How can an antibody fit a surface where greasy side chains lie among lysines, arginine and acids? That is the problem posed by this site on cofilin-1B, an actin-binding protein from Dictyostelium discoideum. The site spans helices, strands and loops, and covering its nonpolar parts means accommodating the charges beside them.

Target: MSSGIALAPNCVSTFNDLKLGRKYGGIIYRISDDSKEIIVDSTLPAGCSFDEFTKCLPENECRYVVLDYQYKEEGAQKSKICFVAWCPDTANIKKKMMATSSKDSLRKACVGIQVEIQGTDASEVKDSCFYEKCTKI

Starting antibody Fv: VH: QVQLVQSGAEVKKPGASVKVSCKASGYTIDDAFAHWVRQAPGQGLEWMGYILPLLKIAKYNEKFRGKATMTSDTSASTAYMELSSLRSDDTAVYYCARQEVLGDHLDYWGQGTTVTVSS VL: DIVMTQSPSTLSASVGDRVTITCKASQDILDPTAWYQQKPGKAPKLLISDADTLQSGVPSRFSGSGSGTEFTLTISSLQPDDFATYFCQQGLDHPWTFGQGTKLEIK

Predicted structure:
């Protein structure tokens, strides 16, 4: 593949439904089985809990996630749009490389991402990891 | 102990080509990205692109598209970069460097290969 | 392309000084910033990744900070071995880009 993996037609429109329409609390993306596209795998409802998000992360497969992360800082309710690259250690190495090399095409198309999280296991995608990244800025 | 060892210095005439090698040890080249960075005399660092040996995918800085060709040979544990149609302003030190799968930086560098283009 | 602008271009300092080198990105890049040290005739050496993560074997007098568009490398007490050229690098987006470099010279 000379140019990497294409975005399926609805990747950006689904992101805009989250960002602008507030329709979703998260979007799960994956590379298609034929390795030609990044596709929308599933969505999380607006107001989804952090637990609902983490339950969507497969133990041995790669995913990208856009999460509308909700948190409190100094008593104020805040949110940031987080981009999560989920590449567990147990995932196939070829799939991990494919996911890593394709990441920036999806991230570029999702204008307005504020935080990036990379995770290989549950300890790297805890609520506290998101909070630290979101409040560091 | 990760190590990247590059081929030796080259002196070329304008219009020639050169192929620089970067032999990796201490890891499997299929588990990482191999990047190329150039440094012209007295100048800063300029990212040229990478090869991903496992997938045989190269990504180029558009500035070097058509000038540089990046390849690899997993059985030789070696990444290559070929420069074509050499000009005097291609005179530089060329570095290979490693990016781990989830890294966003270059953690190990080769010693550099000086390519000199003169008539 | 994301432009990384370092300041100063040249810095003269004495052993024991605290020095700070600044790198500004042309757009918000959050954390994926690295710092490299390069001595004459040598390859760059990674000092700091992800804006503030010190690499193994790098002396603790080196530290990094920043997020978004502005990043700093600090040497808390300059040593003779620290006279070199320093580069920042953004790793958010391709093409990856480096700052133009800061040459740290003995005063």
């Amino acid at each position: 593949m000379s140019s990497g993996i294409a975005l399926a037609p609805n990747c950006v429109s689904t992101f805009n439904d989250l960002k602008l329409g507030r329709k979703y609390g998260g979007i799960i993306y994956r590379i298609s089985d034929d390795s030609k596209e990044i596709i929308v795998d599933s969505t999380l409802p607006a107001g989804c809990s952090f637990d609902e998000f983490t339950k969507c992360l497969p133990e041995n497969e790669c995913r990208y996630v856009v999460l509308d992360y909700q948190y409190k800082e100094e008593g104020a309710q805040k949110s940031k749009i987080c981009f999560v690259a989920w590449c567990p250690d147990t995932a196939n190495i070829k799939k991990k490389m494919m996911a890593t090399s394709s990441k920036d095409s999806l991230r570029k198309a999702c204008v307005g991402i504020q935080v990036e999280i990379q995770g290989t296991d549950a300890s790297e995608v805890k609520d506290s990891c998101f909070y630290e990244k979101c409040t560091k800025i | 102990q990760v190590q990247l060892v590059q081929s030796g210095a080259e002196v070329k005439k304008p219009g020639a080509s050169v192929k620089v090698s970067c032999k990796a040890s201490g890891y499997t080249i299929d588990d990482a990205f191999a990047h190329w960075v150039r440094q012209a005399p007295g100048q800063g660092l300029e990212w040229m692109g990478y090869i991903l040996p496992l997938l045989k995918i190269a990504k180029y800085n558009e500035k070097f598209r058509g000038k540089a060709t990046m390849t690899s040979d997993t059985s030789a544990s070696t990444a290559y970069m070929e420069l074509s149609s050499l000009r005097s302003d291609d005179t530089a030190v060329y570095y290979c460097a490693r990016q781990e799968v989830l890294g966003d930086h270059l953690d190990y560098w080769g010693q550099g290969t000086t390519v000199t283009v003169s008539s | 392309d994301i432009v990384m602008t370092q300041s100063p271009s040249t810095l003269s300092a004495s052993v024991g000084d605290r020095v700070t080198i600044t790198c500004k990105a042309s757009q918000d890049i959050l954390d994926p910033t690295a710092w490299y040290q390069q001595k004459p005739g040598k390859a760059p050496k990674l000092l700091i990744s992800d804006a503030d993560t010190l690499q193994s074997g790098v002396p603790s007098r080196f530290s990094g900070s920043g997020s978004g568009t502005e990043f700093t490398l600090t040497i808390s007490s300059l040593q003779p071995d620290d006279f070199a050229t320093y580069f920042c690098q953004q790793g958010l987006d391709h093409p990856w880009t480096f700052g133009q470099g800061t040459k740290l010279e003995i005063k």

H: and L: mark the antibody's heavy and light chains, and target residues carry no prefix. Numbering is sequential along each chain. All structures and binding outcomes here are predictions, with no affinity measurements behind them. Each step mutates the running best, initially the starting design, and is compared with it.

Step 1. What does H:V101H do in CDR-H3?

Result: It is predicted to be damaging and is dropped. Valine lies against M97 and makes a backbone hydrogen bond to T100. Histidine keeps both partners and adds K96, but CDR-H2 loses contacts with I93 and M97, perhaps displaced by the larger ring.

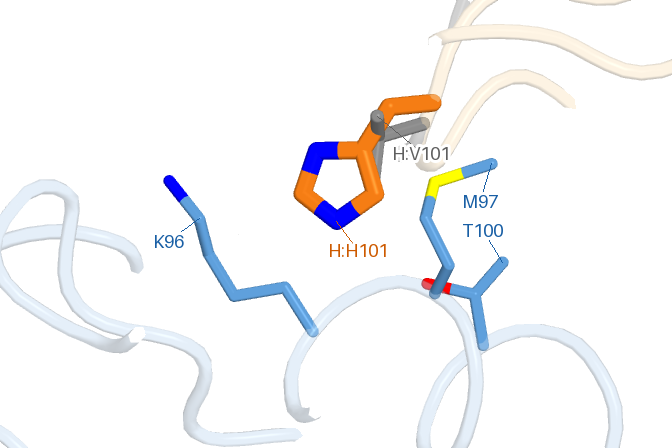
H:V101H near K96, M97 and T100, with the old side chain gray, the new one orange and target residues blue. Throughout, dashed lines are the polar contacts of just the one model drawn; some don't hold up in repeat predictions, and the text doesn't count them.

Step 2. How does L:L30I fare in CDR-L1?

Result: Predicted to be strongly advantageous, it becomes the running best. Leucine touches Q114 and V115, whereas isoleucine meets R107, I113 and V115. H:L102 also gains contact with A85 and backbone hydrogen bonds to T100 and K103. Branching nearer the backbone may seat the whole interface better.

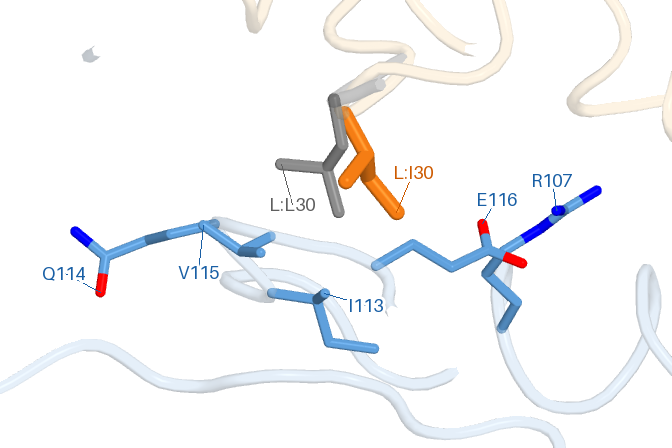
L:L30I near R107, I113, Q114 and V115, with the old binder laid onto the new pose.

Step 3. What follows from combining H:K59H, L:D50R and L:H94N?

Result: The set is predicted to be damaging and is discarded. In CDR-H2, histidine loosens the contact with S2. In CDR-L2, arginine trades a backbone hydrogen bond to K133 for a bond to Q118, while asparagine in CDR-L3 loses the bond to D104. No single mutation can be blamed.

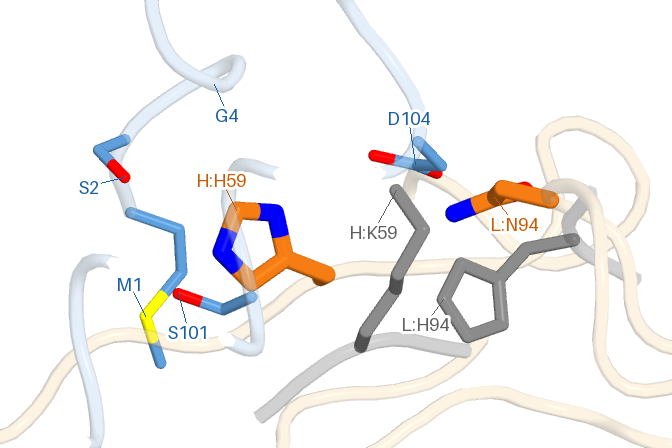
H:K59H and L:H94N near M1, S2, G4, S101 and D104.

Step 4. What about L:H94F alone?

Result: It is predicted to be tolerated, leaving the running best unchanged. Phenylalanine rests against D104 where histidine forms a hydrogen bond, so that bond seems dispensable when a ring remains.

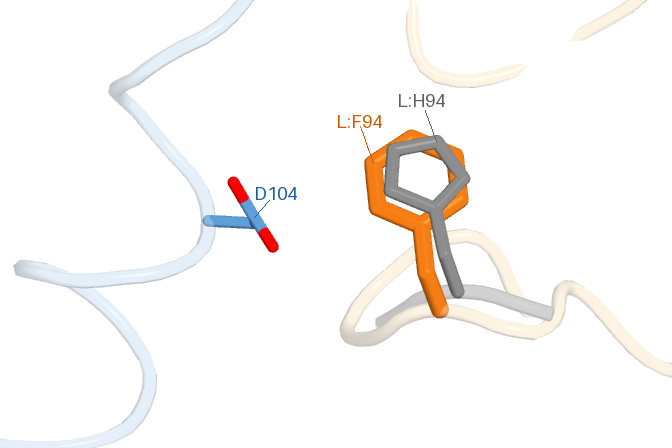
L:H94F beside D104.

Step 5. What happens when H:D104R reverses a CDR-H3 charge?

Result: The reversal is predicted to be severely damaging and is rejected. Aspartate forms salt bridges with K103 and R107 and a hydrogen bond to Q118. Arginine pairs with E116 but sits near K103 and K133, probably exchanging attraction for repulsion overall.

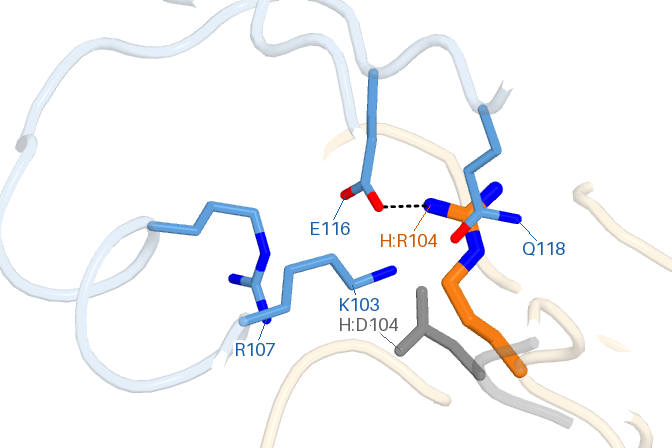
H:D104R among K103, R107, E116 and Q118.

Step 6. How does CDR-H2 respond to H:L54W?

Result: Tryptophan is predicted to be severely damaging, so leucine stays. Contact shifts from I93, K94 and M97 to K94, M97 and M98, and neighbouring H:L52 and H:L55 lose helix contacts. The ring may be too bulky for this cluster.

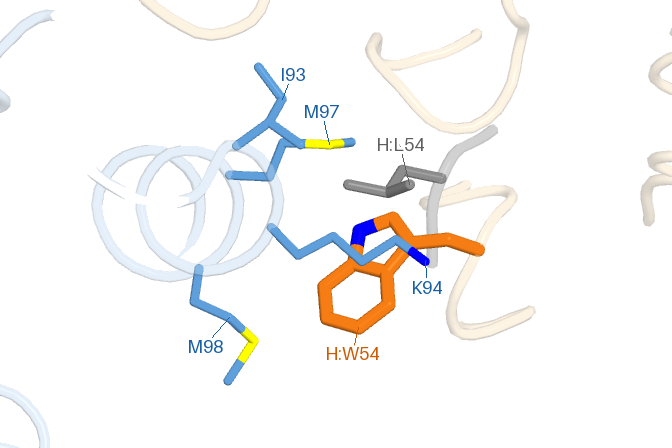
H:L54W near I93, K94, M97 and M98.

Step 7. What is the effect of H:L102M in CDR-H3?

Result: It is predicted to be damaging and is set aside. Methionine still reaches A85, C87 and Q118, but backbone hydrogen bonds to T100 and K103 disappear. Leucine's shape may position the loop better.

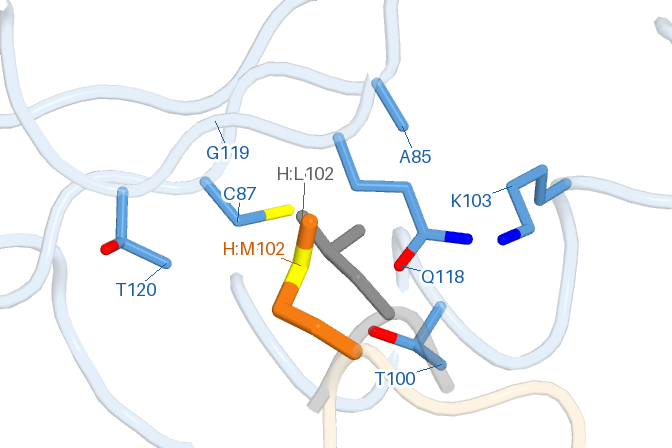
H:L102M near A85, C87, T100, K103 and Q118.

Step 8. Does H:D30T matter in CDR-H1?

Result: The mutation is predicted to be tolerated but is not adopted. Either side chain only grazes I93 and M97, consistent with a peripheral position.

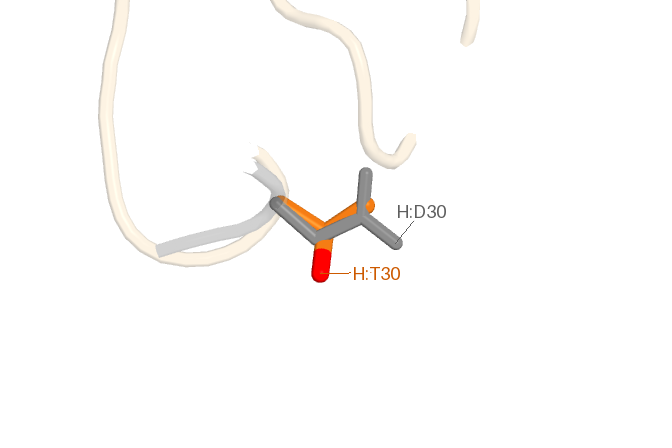
H:D30T, with no target residue close enough to draw.

Step 9. What does H:L102Q do?

Result: Glutamine is predicted to be severely damaging and is rejected. It bonds to the A85 backbone and touches C87 and T120, but leucine's backbone hydrogen bonds are lost. A polar amide probably suits this nonpolar patch poorly.

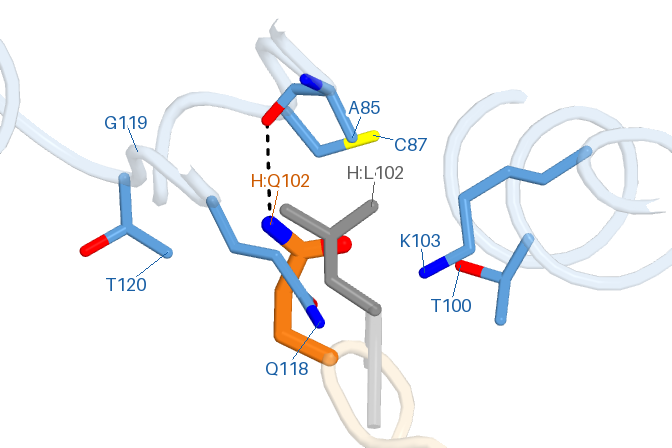
H:L102Q near A85, C87, Q118 and T120.

Step 10. How do H:L102M, L:D31T and L:L92Y perform together?

Result: The combination is predicted to be advantageous, and all three enter the running best. Methionine adds T120 but again loses the bonds to T100 and K103. Threonine in CDR-L1 gives up a salt bridge with K133 while removing a negative charge near E116. Tyrosine in CDR-L3 keeps the R107 contacts and adds K108. This step alone cannot apportion credit.

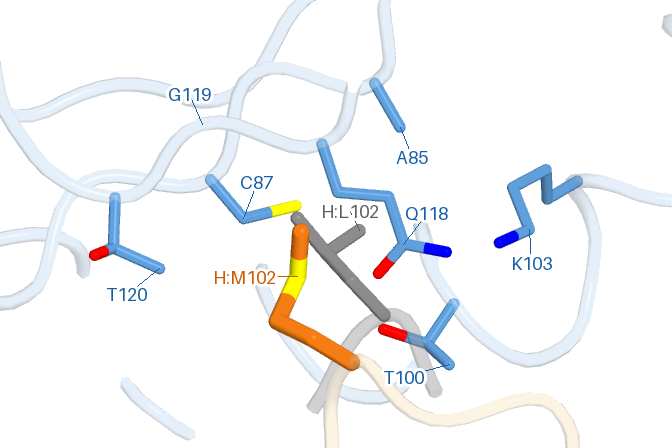
H:L102M near A85, C87, Q118 and T120.

Step 11. What comes of H:K56D, H:M102L and L:P32K?

Result: Together they are predicted to be tolerated, and the running best stands. Position H:56 has no steady target contact with either residue. Leucine regains the bonds to T100 and K103, and lysine in CDR-L1 pairs with E116 but approaches positive R107. Small effects could be cancelling.

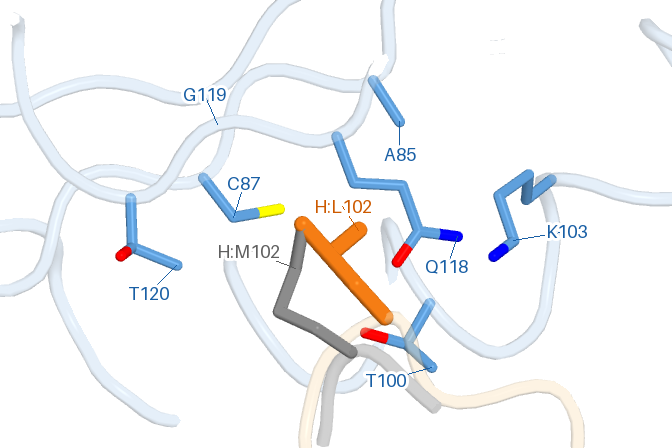
H:M102L near A85, C87, T100, K103 and Q118.

Step 12. And L:P32K by itself?

Result: This too is predicted to be tolerated and is not kept. Proline only brushes R107 and E116. Lysine's salt bridge with E116 may be offset by repulsion from K103 and R107.

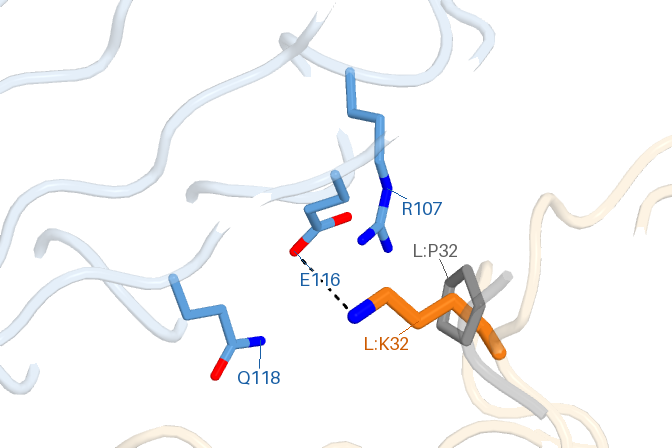
L:P32K near R107, E116 and Q118.

Step 13. What does the reversion L:Y92L do?

Result: It is predicted to be damaging, so tyrosine remains. Leucine preserves the R107 contacts but misses K108, and L:D93 also stops packing against that lysine. This isolates a benefit of tyrosine, plausibly its longer reach.

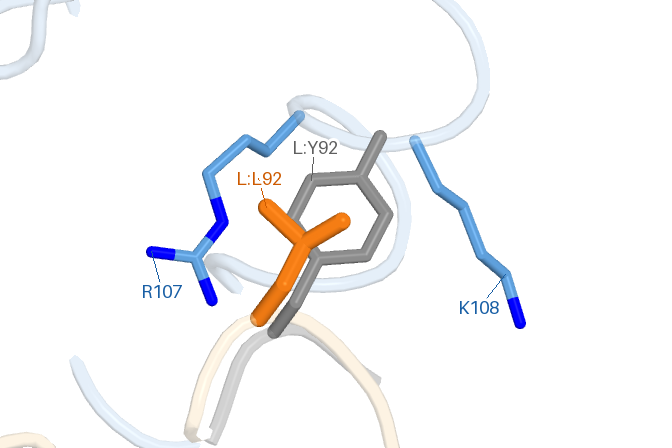
L:Y92L beside R107 and K108.

Step 14. How does an acid, L:P32E, fare?

Result: Glutamate is predicted to be damaging and is dropped. Unlike proline, it forms a salt bridge with R107, but it also presses against E116. Crowding the acids together may cost more than the bridge returns.

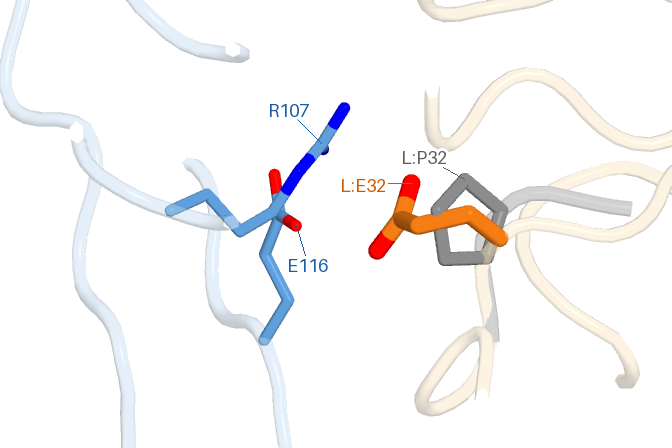
L:P32E beside R107 and E116.

Step 15. What happens with H:G103W, L:P32Y and L:Y92E?

Result: Predicted to be severely damaging, the trio is discarded. Tryptophan in CDR-H3 makes fuller contact with Q118, and the new tyrosine hydrogen-bonds to R107 and E116. Glutamate, however, loses the packing against R107 and K108. Either that loss or the added bulk could be responsible.

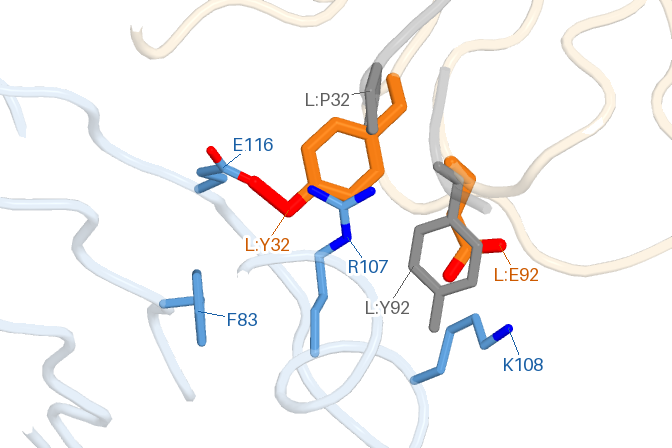
L:Y92E and L:P32Y near F83, R107, K108 and E116.

Step 16. Does L:D50Q change anything?

Result: It is predicted to be tolerated, with no change to the running best. Aspartate has no lasting contact here, and glutamine merely skims E116, Q118 and K133, suggesting that neither contributes much.

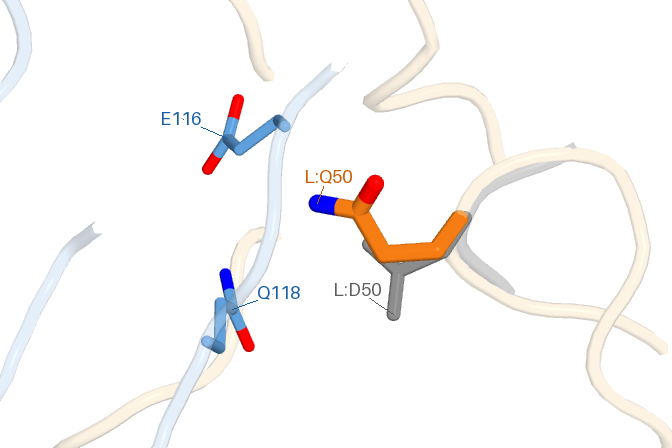
L:D50Q near E116 and Q118.

Step 17. What does H:M102L do alone?

Result: Leucine is predicted to be slightly advantageous and joins the running best. It gives up T120 but recovers the backbone hydrogen bonds to T100 and K103, while H:D104 regains Q118. This agrees with step 7 and suggests that step 10 gains despite its methionine.

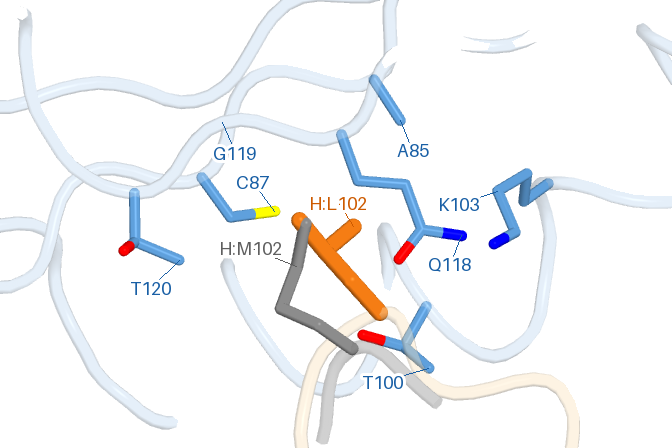
H:M102L near A85, C87, T100, K103, Q118 and T120.

Step 18. How do H:L54V, L:P32K and L:H94F combine?

Result: They are predicted to be tolerated but are not carried forward. Valine retains K94 and M97 while losing I93. Lysine again pairs with E116 close to R107, and phenylalanine replaces the hydrogen bond to D104 with packing. Their separate effects are unresolved here.

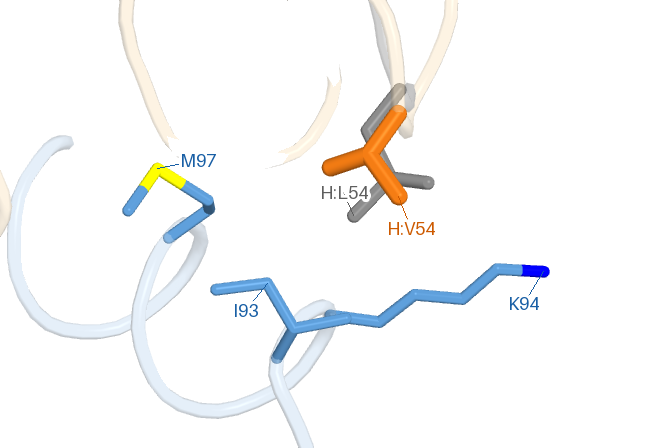
H:L54V near I93, K94 and M97.

Step 19. What is the effect of L:Y92D?

Result: Aspartate is predicted to be severely damaging and is rejected. It keeps the backbone hydrogen bond to R107 and adds a salt bridge, but abandons tyrosine's packing against R107 and K108. Covering these long side chains appears more valuable than matching their charge.

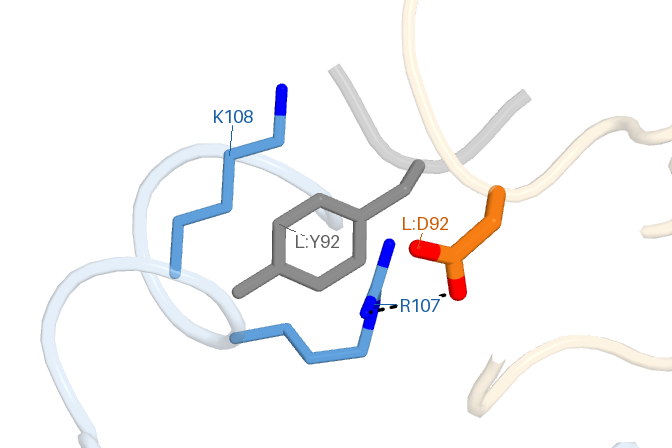
L:Y92D beside R107 and K108.

The overall best is the design from step 17: VH: QVQLVQSGAEVKKPGASVKVSCKASGYTIDDAFAHWVRQAPGQGLEWMGYILPLLKIAKYNEKFRGKATMTSDTSASTAYMELSSLRSDDTAVYYCARQEVLGDHLDYWGQGTTVTVSS VL: DIVMTQSPSTLSASVGDRVTITCKASQDIITPTAWYQQKPGKAPKLLISDADTLQSGVPSRFSGSGSGTEFTLTISSLQPDDFATYFCQQGYDHPWTFGQGTKLEIK

It carries L:L30I, L:D31T and L:L92Y with the starting heavy chain. It is predicted to bind far better than the start, and its interface is modelled with confidence.

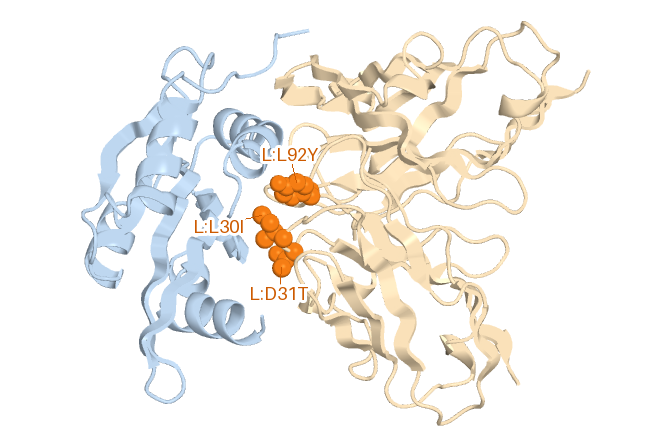
The final complex, with the target pale blue, the binder pale orange and side chains that differ from the start as orange spheres.

Against this target, the predictions favor closely fitted nonpolar side chains: isoleucine at L:30 beside I113 and V115, leucine at H:102 against A85 and C87 with its backbone bonds intact, and tyrosine at L:92 across R107 and K108. Around M97 they favor modest aliphatic residues at H:54 and H:101, and between K103 and R107 an aspartate at H:104. L:D31T is never tested alone, so its contribution remains open, while H:30, L:50 and L:94 allow some variation.

The predictions disfavor the larger rings tried at H:54 and H:101, a polar amide at H:102, a positive charge at H:104, and acids at L:32 or L:92. On this mixed surface, a new salt bridge is not expected to help if it sacrifices packing or brings like charges together.